How can a small protein hold on to a surface made largely of short side chains and exposed backbone? The site considered here, on a MerR family transcriptional regulator from Nocardiaceae, combines a valine- and threonine-rich strand with neighbouring loops and a helix bearing an aspartate. A partner has to cover the nonpolar groups while satisfying the polar ones that it takes away from water.

The target sequence is: MAQVALCGSSVVAERFGVSRETVRRWALTGVLVPVVTTPGGHRRYSVADVDALASREDSSHESGDLGC

The starting binder, a 94-residue miniprotein, is: SMASYEEVARAVKSLLSEEDFRWMVRFARELLNGTLSAETVEAVSRFIRRAGAQPYLSDNTLSIVLPAKDGKRVRIVFRKEPGGGLSARHEPAN

Backbone model:
Amino acid sequence: MAQVALCGSSVVAERFGVSRETVRRWALTGVLVPVVTTPGGHRRYSVADVDALASREDSSHESGDLGC
Amino acid sequence: SMASYEEVARAVKSLLSEEDFRWMVRFARELLNGTLSAETVEAVSRFIRRAGAQPYLSDNTLSIVLPAKDGKRVRIVFRKEPGGGLSARHEPAN
């Protein structure tokens, strides 16, 4: 029942606070590579890959108030 | 069905390791049967990046497009058959 291994673009977008179009751009540019695409263009992502990306983004945002 | 897997394996031997091909077959079987495991997803994610693979799912078919020599591409097609088995074939991709 639960497909805990994969998630859709909406889940990714919500996780990162970005638009689904941004997630699409990530897929096209290789930032987050989808595991499989369905006929309607719906991309499915590895939860592990999403978690790994979120960890890298958290590290990048740890100094978000630095203007330097 | 086993013979067609051997044919496909031979056709893509220069593109995928034997281990990656086995994970691809397992991925197709698990995905099309609705039993996809986290272990299989993790292994497949790595080979997708390594091989530049592009998997596409429809009702009973998983198609995987792989870059090949000279800018050509190969499509591997796994189909869930009415008897519950999985067939495989390969074809040129544009």

All structures and outcomes described here come from a structure prediction model, and real binding may differ.

In the starting complex, the binder's first strand runs alongside the target's strand, with binder P55 and L57 making backbone hydrogen bonds to target T37. The binder's third helix, from V41 to R49, lies across the adjoining surface. Binder F27, in the second helix, rests on target V35, and binder L36, in a loop, on target L6.

## Design 1: L62->N

Binder L62, in the second strand, only grazes target V36. The L62->N variant is predicted to be a worse binder than the starting design, and the model cannot place it on the target with confidence. So light a contact hardly explains this, but a polar amide may be a poor substitute for leucine in the binder's own packing. The mutation is dropped.

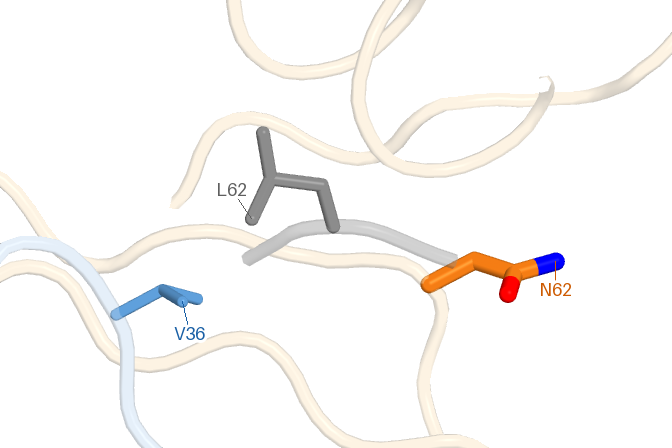
L62->N near target V36, with the variant laid onto the earlier pose, the old side chain gray, the new one orange and target residues blue. Each close-up shows one of several predicted models, with close polar atoms joined by dashes; a bond that most other predictions lack is treated as absent in the text.

## Design 2: V41->A and I48->L

Both positions lie in the binder's third helix, where V41 packs against target A5, L6 and S46, and I48 against target V35. Predicted binding is reduced after the two mutations, and no reliable pose emerges. Alanine removes bulk and leucine moves a branch, so either could loosen the fit of the helix. Neither is kept.

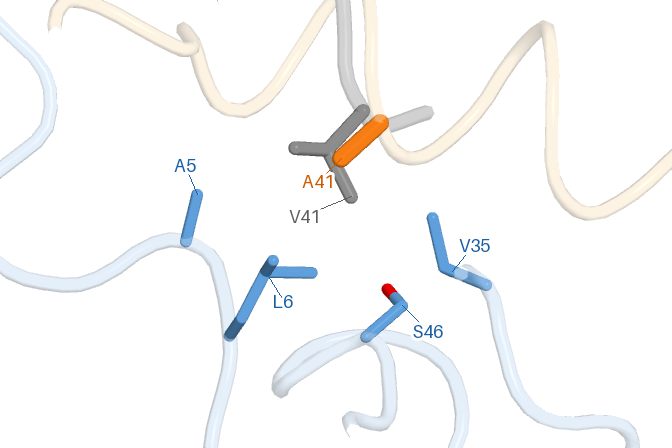
V41->A, with target A5, L6, V35 and S46.

## Design 3: P55->L

Binder P55, in the first strand, rests on target V36 and forms a backbone hydrogen bond with target T37. By the model's reckoning, the P55->L variant is a far stronger binder than the starting design. Leucine makes the same contacts, so these do not explain the gain. A plausible cause lies in the backbone: proline lacks an amide hydrogen and restricts the chain's angles, and removing it may allow a more regular strand. This becomes the best design so far.

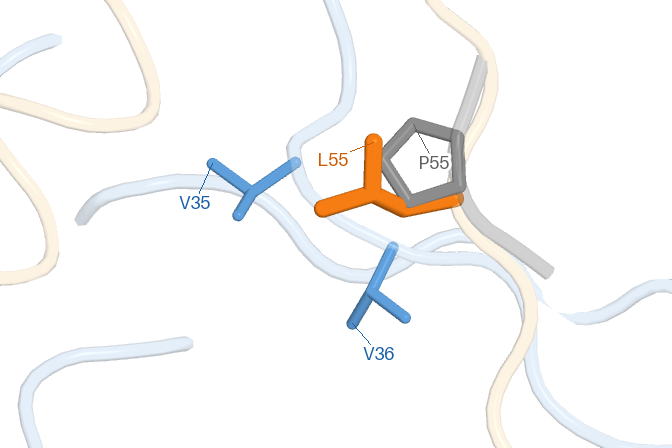
P55->L, with target V35 and V36.

## Design 4: L15->K and F47->I

Binder L15 is in the first helix and F47 in the third, and neither has a steady contact with the target. It would seem that the pair of mutations leaves predicted affinity higher. The new residues make no steady contact either, so any benefit is presumably indirect, perhaps through the packing of the binder's helices. Their contributions cannot be separated, and both are carried forward.

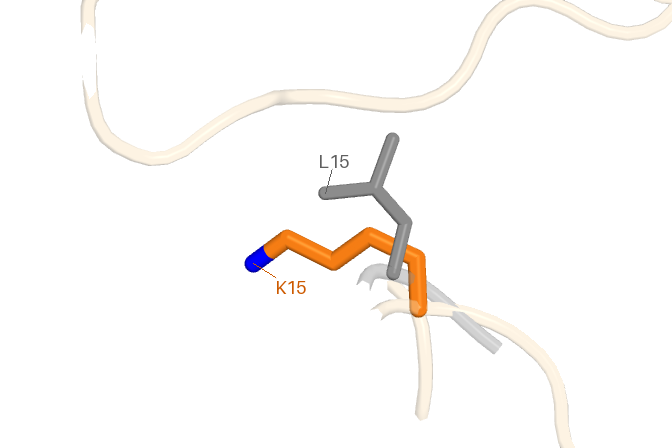
L15->K, with no target residue close enough to be drawn.

## Design 5: K72->R

Binder K72 sits in a loop, with no lasting contact to the target. The K72->R variant is expected to bind about as well as the best design so far. Arginine keeps the positive charge and likewise stays off the interface, which probably explains the indifference. Lysine is retained.

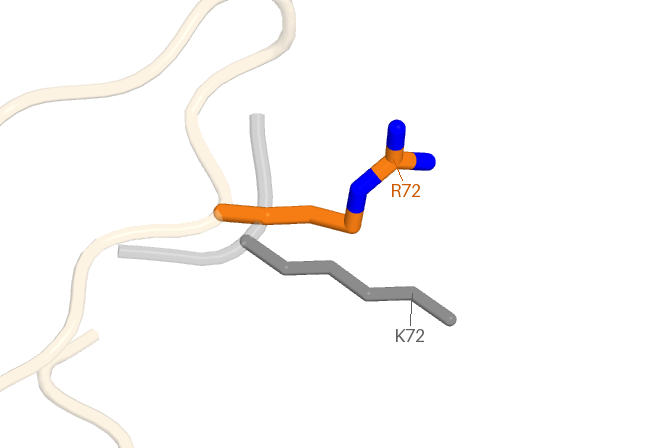
K72->R, with no target residue near enough to show.

## Design 6: S45->T and L62->I

Binder S45, in the third helix, hydrogen-bonds to target D49, while binder L62 brushes target V36. After these mutations, modelled binding is reduced. Binder T45 only skims target V35, S46 and D49, without the hydrogen bond, and I62 has no steady target contact. Elsewhere, binder L36 gains contact with target A5, and binder E42 loses its packing on target A48. Threonine's extra methyl group may misalign the hydroxyl and nudge the helix, although I62 could also contribute. Both mutations are set aside.

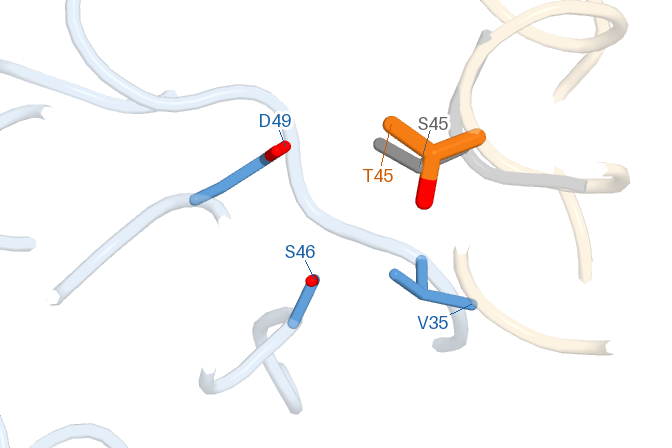
S45->T, with target V35, S46 and D49.

## Design 7: Y5->L

Binder Y5, in the first helix, does not steadily touch the target. The model rates the Y5->L variant about level with the best design so far. Leucine also stays clear of the target, and the helix apparently accepts either side chain. Tyrosine stays.

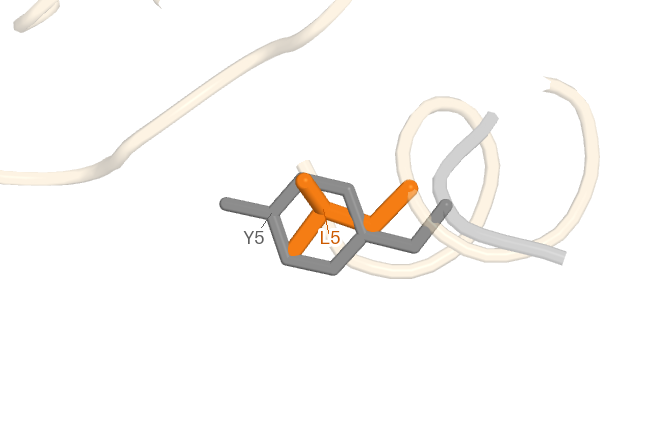
Y5->L, with no target residue within drawing range.

## Design 8: I48->K and L55->I

Binder I48 and L55 cover neighbouring valines on the target's strand, V35 and V36 respectively, and L55 also makes a backbone bond to target T37. The two mutations appear to leave predicted affinity far lower, with no dependable pose. Lysine is the likelier culprit, since a charge is costly to bury against valine, but the altered branching at binder position 55 is not tested alone. Neither is adopted.

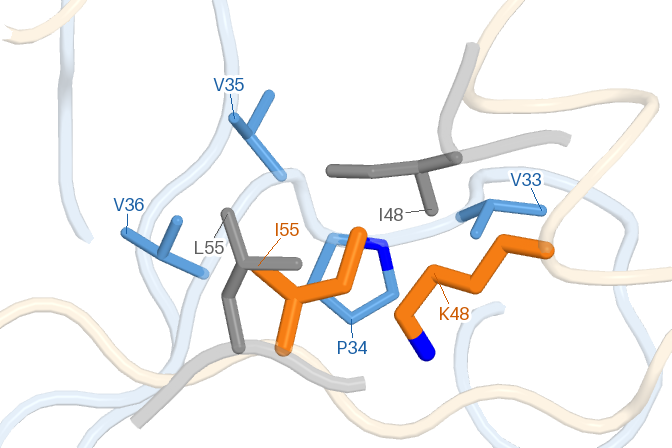
L55->I and I48->K, with target V33, P34, V35 and V36.

## Design 9: L36->E and S45->P

Binder L36 packs from its loop onto target L6, and binder S45 hydrogen-bonds to target D49. This variant is predicted to be a much worse binder than the best design so far, and its position on the target is uncertain. Either mutation could be responsible: glutamate brings charge to a nonpolar contact, while proline removes the hydroxyl and tends to disrupt a helix. Both are discarded.

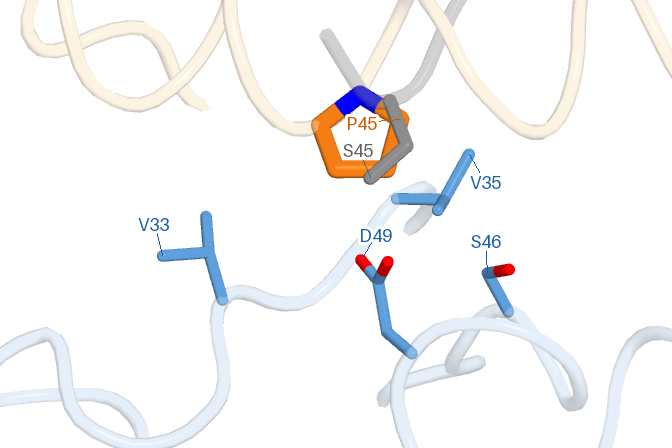
S45->P, with target V33, V35, S46 and D49.

## Design 10: V41->A and R49->L

Binder V41 covers target A5, L6 and S46. Further along the same helix, binder R49 lies against target V33 and forms a salt bridge with target D49. Computed binding falls sharply after the two mutations, and the model finds no trustworthy arrangement. Alanine offers less packing surface and leucine cannot pair with a carboxylate, so the helix may lose its hold at both places. The pair is not kept.

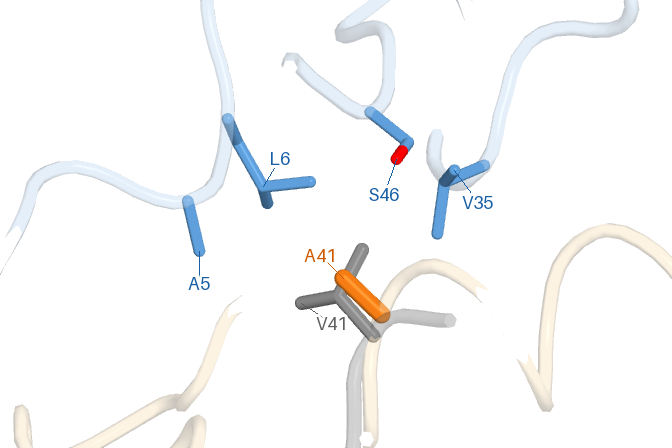
V41->A, shown against target A5, L6, V35 and S46.

## Design 11: R49->M

Here binder R49, which touches target V33 and pairs with target D49, is changed alone. By the model's reckoning, the R49->M variant is a far weaker binder than the best design so far. Methionine still packs on target V33, but the salt bridge is gone. This suggests that arginine's charged tip matters and that a long nonpolar chain is not enough, which would also fit the design containing R49->L. Arginine remains.

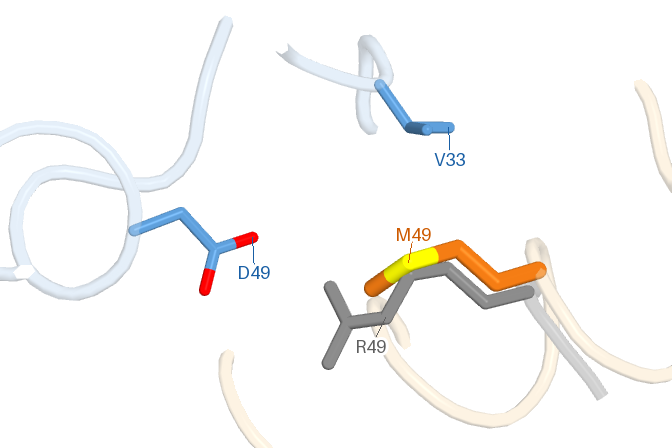
R49->M, with target V33 and D49.

## Design 12: L57->R

In the best design so far, binder L57 in the first strand makes a backbone hydrogen bond to target T37 and packs on target T38. L57->R leaves the expected affinity far lower. The backbone bond survives, but the packing on target T38 disappears, as does the hydrogen bond between binder S45 and target D49. A long, charged side chain seems to fit poorly here and may shift the helix relative to the target. The mutation is dropped.

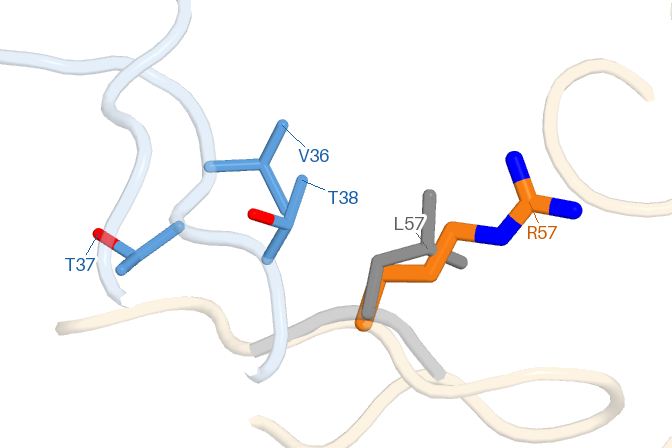
L57->R, with target V36, T37 and T38.

## Design 13: L36->F and A38->V

Binder L36 rests on target L6, and binder A38, in the third helix, makes glancing contact with target A5. The variant is predicted to bind much less well than the best design so far. Binder F36 reaches both A5 and L6 on the target, while V38 still only grazes target A5. These contacts do not account for the loss, though the added bulk may crowd this corner. Neither mutation goes forward.

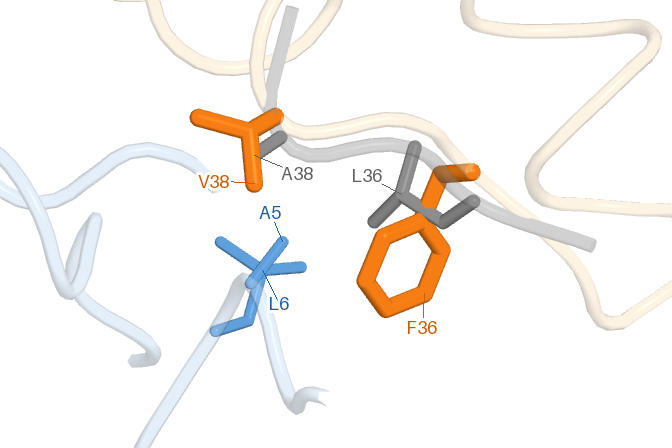
L36->F and A38->V, with target A5 and L6.

## Design 14: L55->M

Binder L55 packs on target V36 and bonds through its backbone to target T37. Predicted binding is reduced after L55->M. Methionine keeps these interactions and also reaches target V35, so touching more of the target is no guarantee of improvement. The reason is unclear, but its longer, more flexible chain may be costly to fix in place. Leucine is retained.

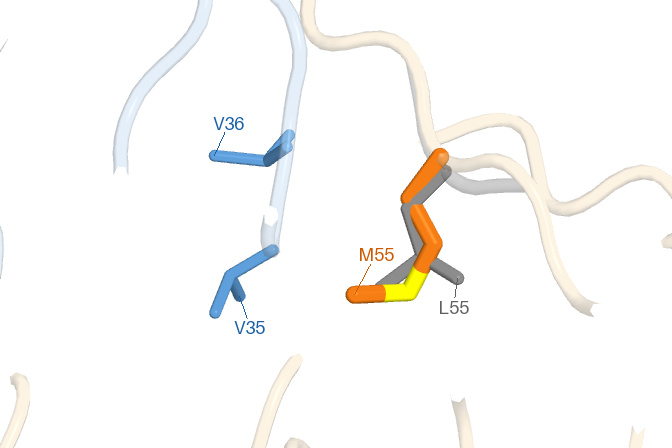
L55->M, with target V35 and V36.

## Design 15: I48->Y and Y56->L

Binder I48 sits against target V35, and binder Y56, in the first strand, against target T37. The model judges this variant far weaker than the best design so far and gives it no convincing pose. Tyrosine may be too large for the space at binder position 48, and leucine lacks the flat ring that covered target T37. The two effects cannot be told apart, and both mutations are discarded.

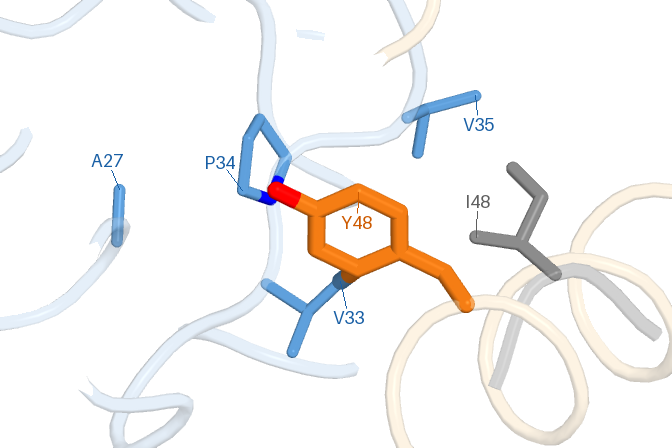
I48->Y, with target A27, V33, P34 and V35.

## Design 16: L55->A and Y56->F

Binder L55 contacts target V36 and the backbone of target T37, while binder Y56 packs on T37. It would seem that these mutations leave predicted affinity higher. Binder A55 and F56 preserve the same interactions, so the contacts do not explain the gain, and neither mutation can take the credit alone. Still, a large side chain at binder position 55 appears unnecessary, which fits the idea that P55->L helped by removing proline. The hydroxyl of binder Y56 also appears dispensable. Both mutations are kept.

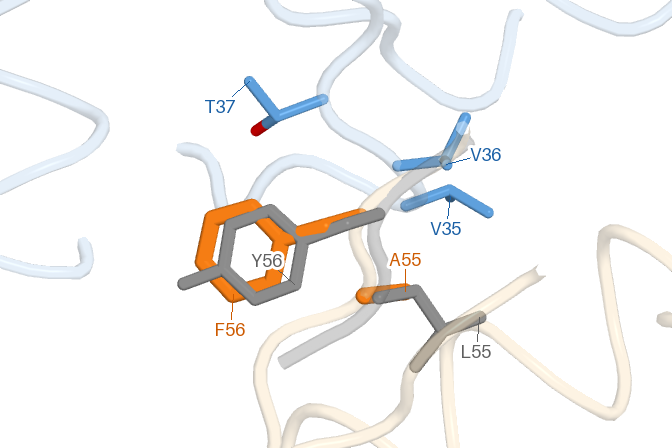
L55->A and Y56->F, with target V35, V36 and T37.

## What the target asks of a binder

Design 16 is the best overall, differing from the start by L15->K, F47->I, P55->A and Y56->F. It is predicted to bind far better than the starting design, and its interface is modelled with confidence.

Its sequence is: SMASYEEVARAVKSKLSEEDFRWMVRFARELLNGTLSAETVEAVSRIIRRAGAQAFLSDNTLSIVLPAKDGKRVRIVFRKEPGGGLSARHEPAN

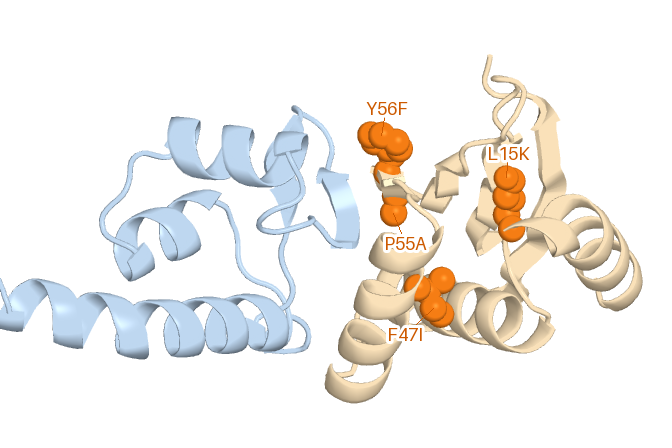
The final complex, with the target pale blue, the binder pale orange and side chains that differ from the start as orange spheres.

The predictions favor a binder strand that pairs with the backbone of target T37 through positions 55 and 57. Position 55 does well with leucine, or with alanine alongside F56, and less well with proline or methionine. The preferred designs have an aromatic ring at binder position 56, over target T37, and leucine rather than arginine at 57, against target T38.

On the binder's third helix, the predictions favor R49 and S45 as polar partners for target D49, with the clearest evidence for arginine. Nonpolar side chains supply most of the remaining interface: binder F27 and I48 on target V35, and binder L36 and V41 around target L6. Binder L62 is also best left in place. Designs that add charge or bulk at binder positions 36 or 48, shrink V41 or replace S45 all fare worse in the model, although each of these changes comes paired with another. The pattern favors closely fitting nonpolar side chains, an unstrained pairing strand and a positive charge beside the target's aspartate.